Student: The target is a DUF3231 family protein from Bacillaceae: MKGKKQIRLTSAEIAQLWAQYLSDSASQCILLYFLEKVEDEEIKPIIEYAAQLSSRHIQEIAKILTEEKHTLPQGFKVEDDVNLTAPRLYSDTYVLQFIHQMSKIGLTSYAASLSSTVRKDITDYYKSCLVDTMTLFEMSKVHY

The starting nanobody is: EVQLVESGGGLVQAGGSLRLSCVASGIISRISILAWYRQPPGNERDWVATIAIDVAGYADSVKGRFTVSRDNAKNTLYLQMNSLEPEDTATYYCWDFQRDIWGQGTLVTVSS

In silico complex, binder last:
Amino acid sequence: MKGKKQIRLTSAEIAQLWAQYLSDSASQCILLYFLEKVEDEEIKPIIEYAAQLSSRHIQEIAKILTEEKHTLPQGFKVEDDVNLTAPRLYSDTYVLQFIHQMSKIGLTSYAASLSSTVRKDITDYYKSCLVDTMTLFEMSKVHY
Amino acid sequence: EVQLVESGGGLVQAGGSLRLSCVASGIISRISILAWYRQPPGNERDWVATIAIDVAGYADSVKGRFTVSRDNAKNTLYLQMNSLEPEDTATYYCWDFQRDIWGQGTLVTVSS
């Protein structure tokens, strides 16, 4: 059993899960390109962590929506939307700053989504997203 | 304009406890993201803990010993520090993530 599921997803919960799925799939695409091109061994694990988060989030949202018999958005896929053989377009410092900005947006977005949840499994999902994203935010800070 | 003021710092022996407070002059909303950082003498500012709504995250060096919490009715962020070690000696700052506002800090000294 996947825990207590006592009520249907609200319209707000469905809309937010759909939007998050699209964002996570788009993020995964660009993170996998960054990972292919990165040269700095200190930055590489940060990209890997961010890509793992996006992958886990995609999988969790897909599981929730499928079990509720809601259609998944098409989203983005590396094989369709990324040319991994393209030249390296961004410096490693640029990549790190990009991931830091993604984590800032993610913290704000997940906090807002959490505040409108009704169903406990959705509440627990967004809580876990917040904790993971706090870690990414701190890992990706540029220190001067 | 919102201002943050830390308090509760002081001298404590190793193994002791302190509770820090950070009071906001304006209302902190339920969705505010608030954090504690610390700056050891002669070192850079290090992350301690973050709270978003009721969800807390911690640096590895403080997990299990420190607890961040907030009381929105009092516009106050707390840091409960237990099992203090001399390495915890620092000036502790609170931070509002959205407004990018820092407090002035409160000094914690942990004697061996």
């Amino acid at each position: 059993m996947k825990g207590k599921k006592q009520i249907r997803l609200t319209s707000a919960e469905i809309a937010q899960l759909w939007a998050q799925y699209l964002s996570d799939s788009a993020s995964q695409c660009i993170l996998l390109y960054f990972l292919e091109k990165v040269e700095d061994e200190e930055i590489k694990p940060i990209i890997e962590y961010a890509a793992q988060l996006s992958s886990r989030h995609i999988q969790e949202i897909a599981k929730i929506l499928t079990e509720e018999k809601h259609t998944l958005p098409q989203g983005f896929k590396v094989e369709d939307d990324v040319n991994l053989t393209a030249p390296r377009l961004y410096s490693d410092t640029y990549v790190l700053q990009f991931i830091h900005q993604m984590s800032k947006i993610g913290l704000t977005s997940y906090a807002a989504s959490l505040s409108s949840t009704v169903r406990k499994d959705i509440t627990d999902y967004y809580k876990s997203c917040l904790v993971d994203t706090m870690t990414l935010f701190e890992m990706s800070k540029v220190h001067y | 304009e919102v201002q943050l003021v830390e308090s509760g710092g002081g001298l404590v022996q190793a193994g002791g406890s302190l509770r820090l407070s950070c009071v906001a002059s304006g209302i902190i909303s339920r969705i505010s993201i608030l954090a504690w950082y610390r700056q050891p003498p002669g070192n850079e500012r290090d992350w301690v803990a973050t709270i978003a709504i009721d969800v807390a995250g911690y640096a590895d060096s403080v997990k299990g010993r420190f607890t961040v919490s907030r009381d929105n009715a009092k516009n106050t962020l707390y840091l409960q520090m237990n099992s203090l070690e001399p390495e915890d000696t620092a000036t502790y700052y609170c931070w509002d993530f959205q407004r990018d506002i820092w407090g002035q800090g409160t000094l914690v000294t942990v004697s061996s």

Tutor: All structures and outcomes here come from computation, not from experiment.

Student: Does p.Ala52Ile + p.Val55Phe in the nanobody raise, lower or preserve binding?

Tutor: It lowers predicted binding sharply. In the parent sequence, meaning the best design so far, both CDR2 residues rest against target Leu130, and Val55 also meets target Lys127. The candidate has no reliable placement, perhaps because the larger side chains crowd this patch.

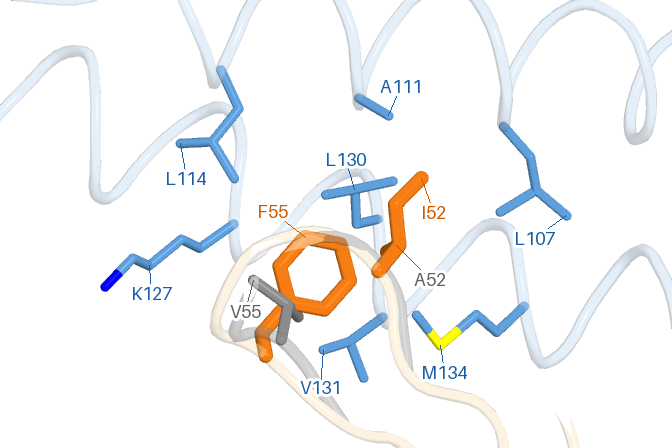
Here p.Ala52Ile + p.Val55Phe is overlaid on the parent pose, with old side chains gray, new ones orange and target residues, including Lys127 and Leu130, blue. Each close-up shows one of several predicted models, with close polar atoms joined by dashes; the text goes by what most predictions agree on, which may be fewer bonds.

Student: Is p.Ile53Gln + p.Val55Leu worth synthesizing for tighter binding?

Tutor: No, it is predicted to bind far worse. CDR2's Ile53 covers target Ala111, Leu114 and Ser115. Polar glutamine may suit that largely nonpolar helical surface poorly, but position 55 also grows, and no dependable pose shows which matters.

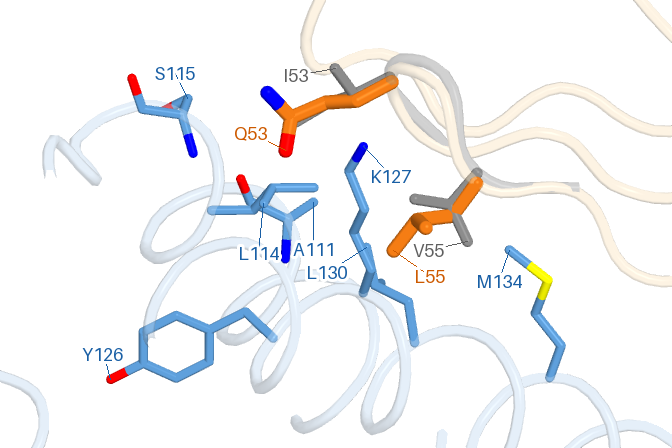
The parent pose carries p.Ile53Gln + p.Val55Leu near target Ala111, Leu114 and Leu130.

Student: Is p.Ala52Pro better, worse or the same as the parent sequence?

Tutor: Far worse in the prediction. Alanine fits against target Leu130, whereas the proline candidate cannot be placed with confidence. Proline restricts the backbone and removes its amide hydrogen, which could distort CDR2.

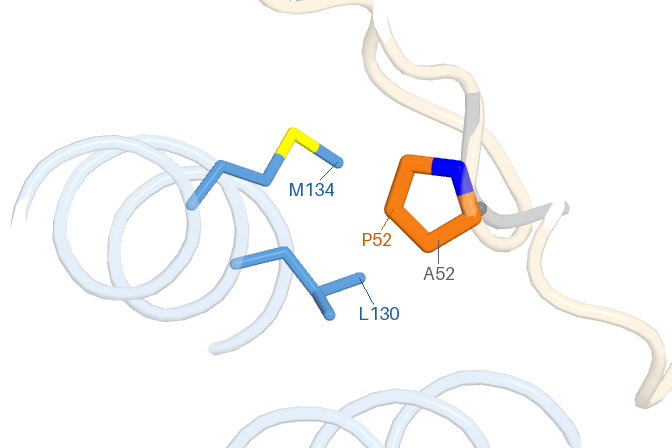
Target Leu130 and Met134 appear beside p.Ala52Pro, overlaid on the parent pose.

Student: What does p.Arg30His + p.Val55Asp do to binding?

Tutor: It greatly lowers predicted binding. CDR1's Arg30 has no lasting target contact, while aspartate would bring a charge beside target Leu130. Burying it may be costly, though the new contacts are uncertain.

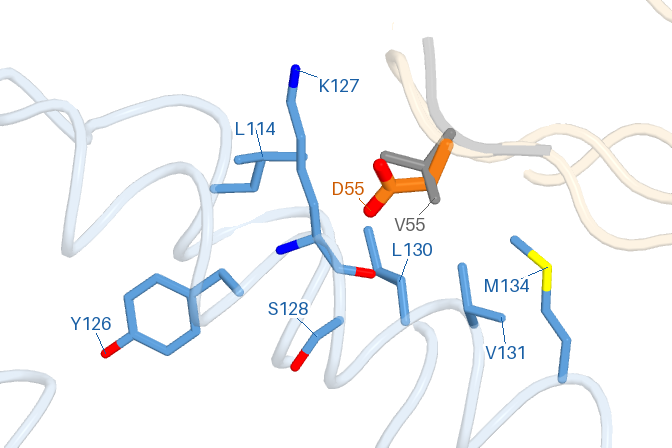
The overlay places p.Val55Asp near target Lys127 and Leu130 in the parent pose.

Student: Would p.Arg30Leu + p.Val55Met be worth making?

Tutor: No, expect much weaker binding. Methionine is nonpolar like valine, but its longer chain may fit less neatly against target Lys127 and Leu130. No convincing pose emerges, and the replacement at 30 could contribute.

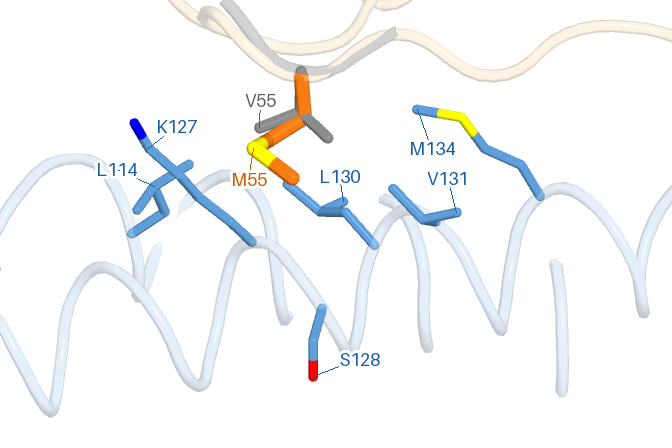
Target Lys127 and Leu130 are drawn with p.Val55Met on the parent pose.

Student: How does p.Ile51Leu + p.Val55Ala compare with the parent sequence?

Tutor: Its computed binding is far worse. CDR2's Ile51 only grazes target Met134, and alanine at 55 would offer less surface to target Lys127 and Leu130. Lost packing is plausible, but the candidate's position is unresolved.

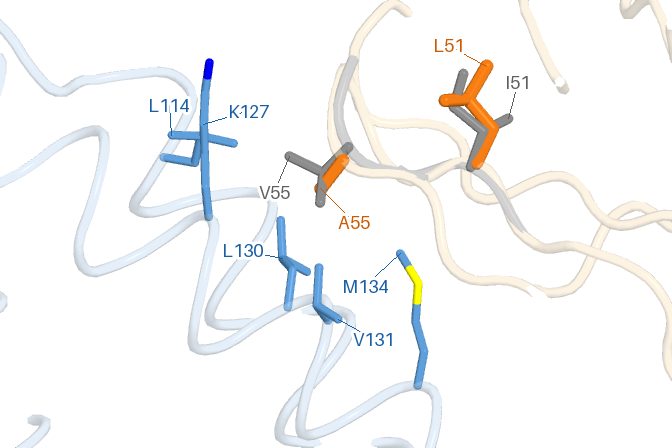
This overlay shows p.Ile51Leu + p.Val55Ala near target Lys127, Leu130 and Met134.

Student: Does p.Ile28Leu raise, lower or preserve binding?

Tutor: It raises predicted binding, so Leu28 joins the parent sequence. Neither side chain at this CDR1 position steadily touches the target, and binder Asp54 loses its salt bridge to target Lys127. The contacts do not explain the gain.

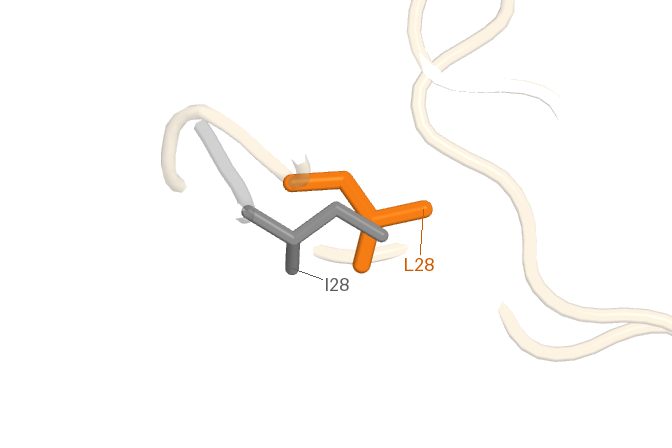
The replacement p.Ile28Leu appears with no target residue near enough to draw.

Student: Is p.Ala56Phe + p.Gly57Trp worth synthesizing?

Tutor: No, modelled binding is far worse. Both small CDR2 residues brush target Met134, and Ala56 also skims target Val131. Two aromatic side chains may lack room there, and no trustworthy arrangement appears.

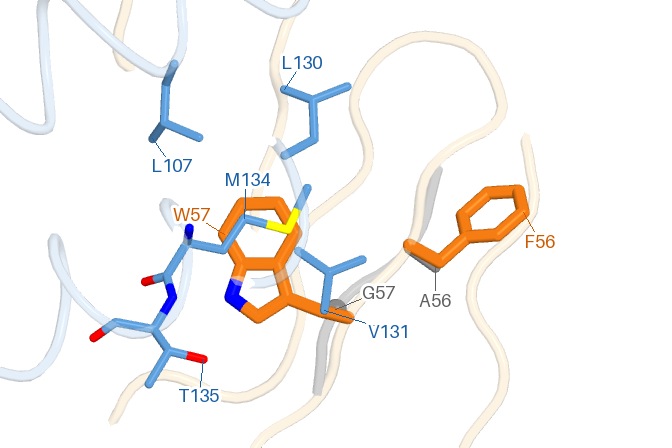
The parent pose carries p.Ala56Phe + p.Gly57Trp beside target Val131 and Met134.

Student: Is p.Gly57Leu + p.Phe97Pro better, worse or the same?

Tutor: About the same by prediction, so the parent sequence stays. The pose changes, however. Before, Gly57 lies near target Met134 and CDR3's Phe97 presses against target Lys104, Leu107 and Phe137. Now Leu57 meets target Gln52 and Arg56, and Pro97 meets target Gln59. Similar outcomes can hide different interfaces.

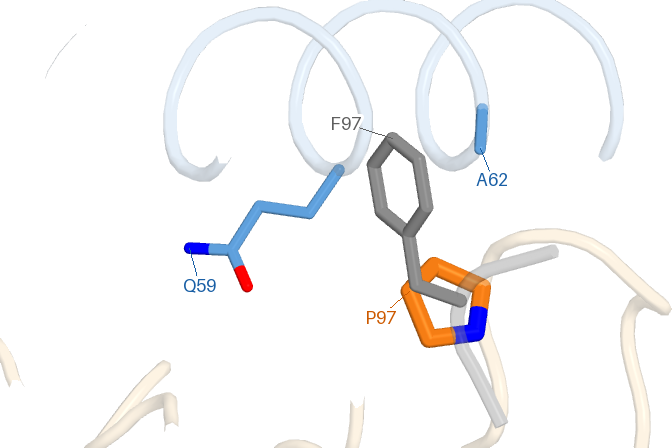
The old binder is laid onto the new pose to show p.Phe97Pro near target Gln59 and Ala62.

Student: Which way does p.Ile53Leu + p.Ala56Gly move binding?

Tutor: Steeply down, the prediction says. Leucine branches differently and may miss Ile53's fit against target Ala111 and Leu114, while glycine may loosen CDR2. The pose is too uncertain to tell.

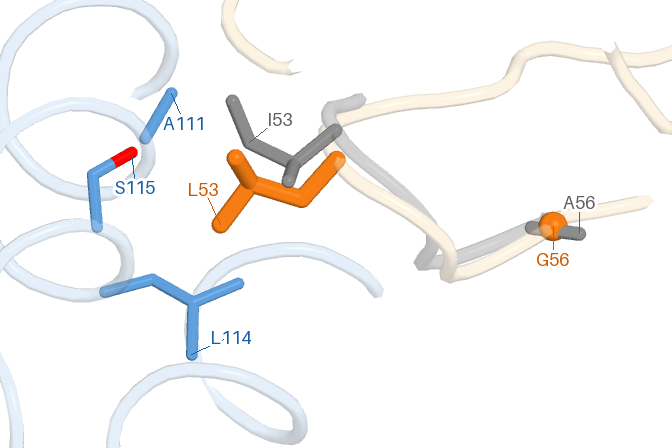
Target Ala111, Leu114 and Ser115 accompany p.Ile53Leu + p.Ala56Gly on the parent pose.

Student: For tighter binding, is p.Phe97Leu + p.Arg99Glu worth making?

Tutor: Likely yes: predicted binding improves, and both CDR3 replacements enter the parent sequence. Leu97 keeps target Lys104 and Phe137 but gives up Leu107, and binder Asp54 regains its salt bridge to target Lys127. Position 99 has no steady contact either way. Leucine's fit or the charge reversal could help, but neither is tried alone.

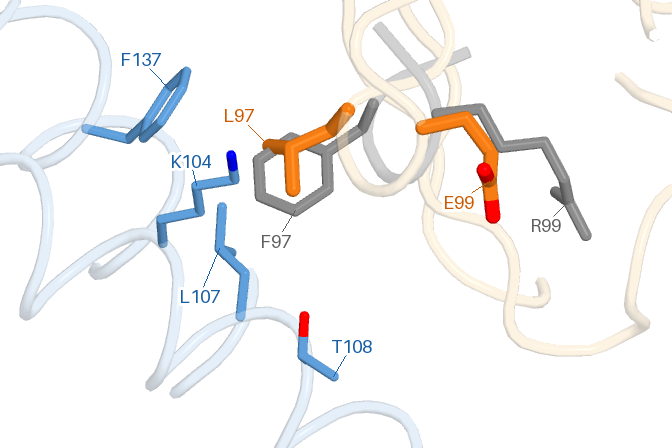
The replacements p.Phe97Leu + p.Arg99Glu appear with target Lys104, Leu107 and Phe137.

Student: Is p.Gln98Asn better, worse or the same as that parent sequence?

Tutor: About the same in predicted binding, and it is not kept. Either amide in CDR3 only skims target Thr108. Binder Ile33 gains contact with that threonine, without evident benefit.

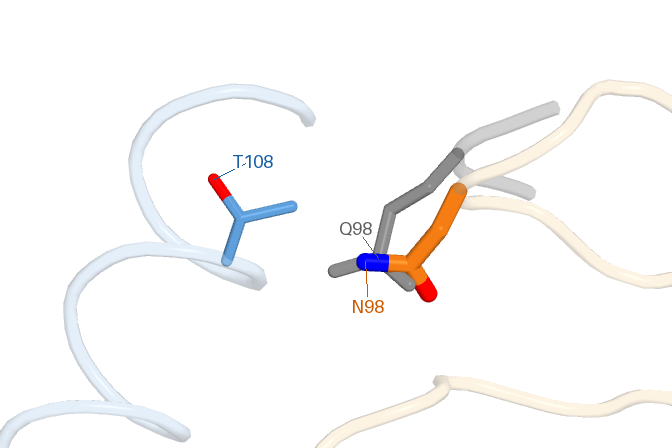
Target Thr108 is shown beside p.Gln98Asn.

Student: Does p.Arg30Tyr + p.Ala52Pro raise, lower or preserve binding?

Tutor: It lowers computed binding severely, leaving no clear pose. Arg30 now just reaches target Ser115, while Ala52 sits against target Leu130. Proline's large penalty on its own makes it the likelier cause.

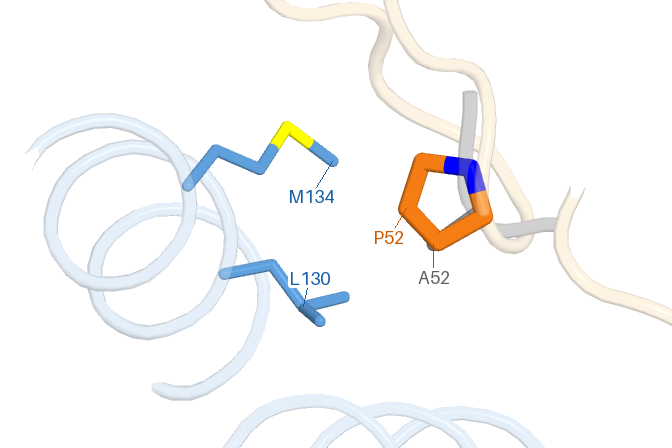
The parent pose carries p.Ala52Pro near target Leu130 and Met134.

Student: Is p.Ala52Ile + p.Leu97Ile worth synthesizing?

Tutor: No, it is expected to bind worse. Ile52 keeps target Leu130 and adds Ala111; Ile97 keeps target Lys104 and Phe137 and adds a backbone hydrogen bond to that lysine. Binder Val55 and Trp95 gain target Met134 and Lys141 respectively, but binder Ile53 loses target Leu114. Extra bulk at 52 may displace its neighbor, and added contacts need not mean a better fit.

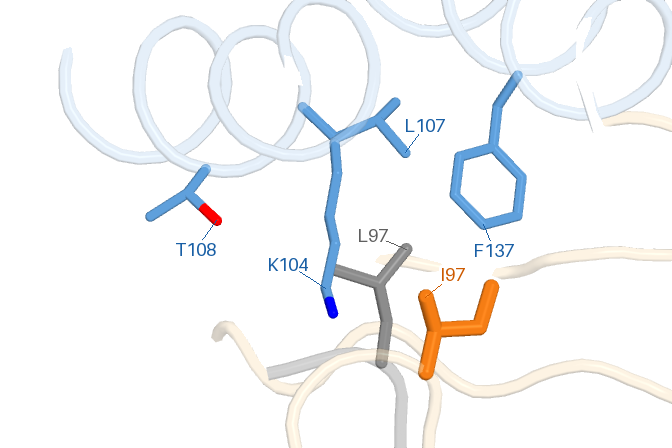
The replacement p.Leu97Ile is shown with target Lys104 and Phe137.

Student: How does p.Ile31Ser + p.Leu97Val compare with the parent sequence?

Tutor: Far worse, as modelled. CDR1's Ile31 lightly touches target Ala111 and Ser115, while serine reaches only Ala111. Val97 retains leucine's partners and adds a backbone hydrogen bond to target Lys104, and binder Gln98 hydrogen-bonds to target Thr108. These contacts leave so large a drop unexplained.

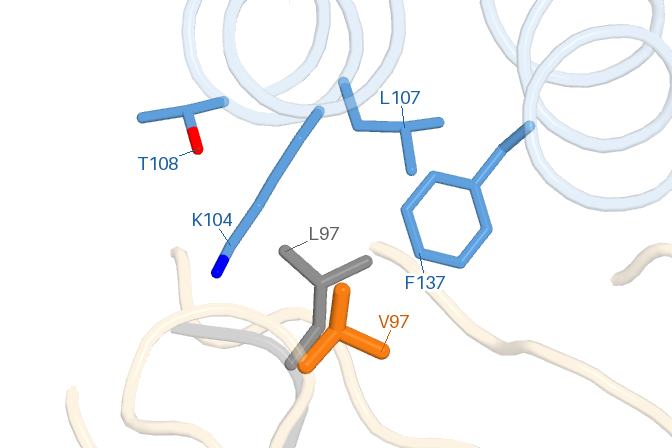
Target Lys104, Thr108 and Phe137 are drawn around p.Leu97Val.

Student: What does p.Arg30Lys + p.Leu97Ala do to binding?

Tutor: It lowers predicted binding greatly. Lys30 loses arginine's faint touch on target Ser115. Ala97 gains a backbone hydrogen bond to target Lys104 but no longer nestles against it or Phe137, and binder Tyr37 loses its packing against target Glu138. Alanine may be too short, though its effect is not isolated.

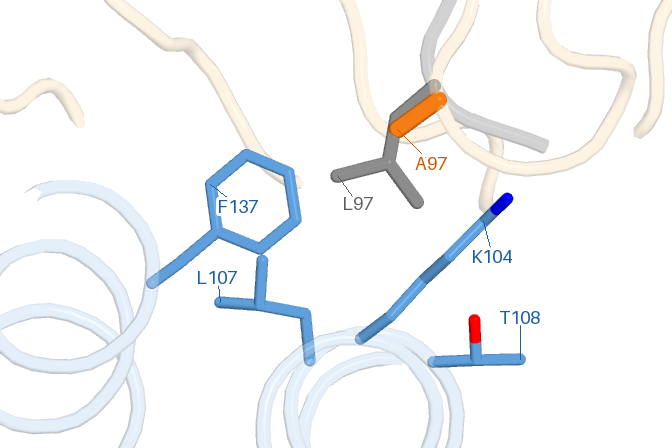
The replacement p.Leu97Ala appears near target Lys104 and Phe137.

Student: Which design is best overall?

Tutor: The one carrying p.Ile28Leu + p.Phe97Leu + p.Arg99Glu, predicted to bind far better than the start, with a confidently modelled interface: EVQLVESGGGLVQAGGSLRLSCVASGILSRISILAWYRQPPGNERDWVATIAIDVAGYADSVKGRFTVSRDNAKNTLYLQMNSLEPEDTATYYCWDLQEDIWGQGTLVTVSS

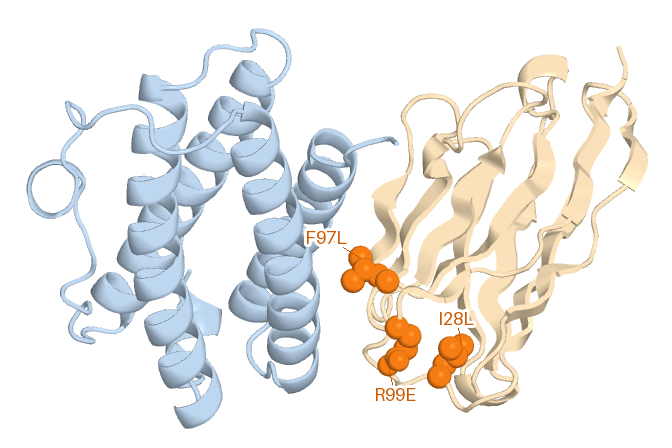
The final complex shows the target in pale blue, the binder in pale orange and the side chains of Leu28, Leu97 and Glu99 as orange spheres.

Student: What does this target want from a binder?

Tutor: The predictions favor closely fitted nonpolar side chains along its helices. In CDR2, that means small Ala52 and branched Val55 on target Leu130, Ile53 across target Ala111, Leu114 and Ser115, and Thr50 against target Met134. CDR1's Ile33 covers target Leu107, while CDR3's aromatic Trp95 and aliphatic Leu97 share target Phe137, with Leu97 also reaching target Lys104.

Charged target residues have partners too. Framework Tyr37 hydrogen-bonds to target Glu138 and Lys141, framework Trp47 lies against that glutamate, and the binder's acidic Asp54 pairs with target Lys127, although one improvement comes without that bridge.

The predictions also favor keeping binder Leu28 and, alongside Leu97, Glu99, though neither 28 nor 99 makes steady contact. They disfavor proline at 52 most clearly. On the evidence of paired replacements only, they also argue against changing Ile53 or Val55, adding bulk at 52, placing aromatics at 56 and 57, or shrinking Leu97.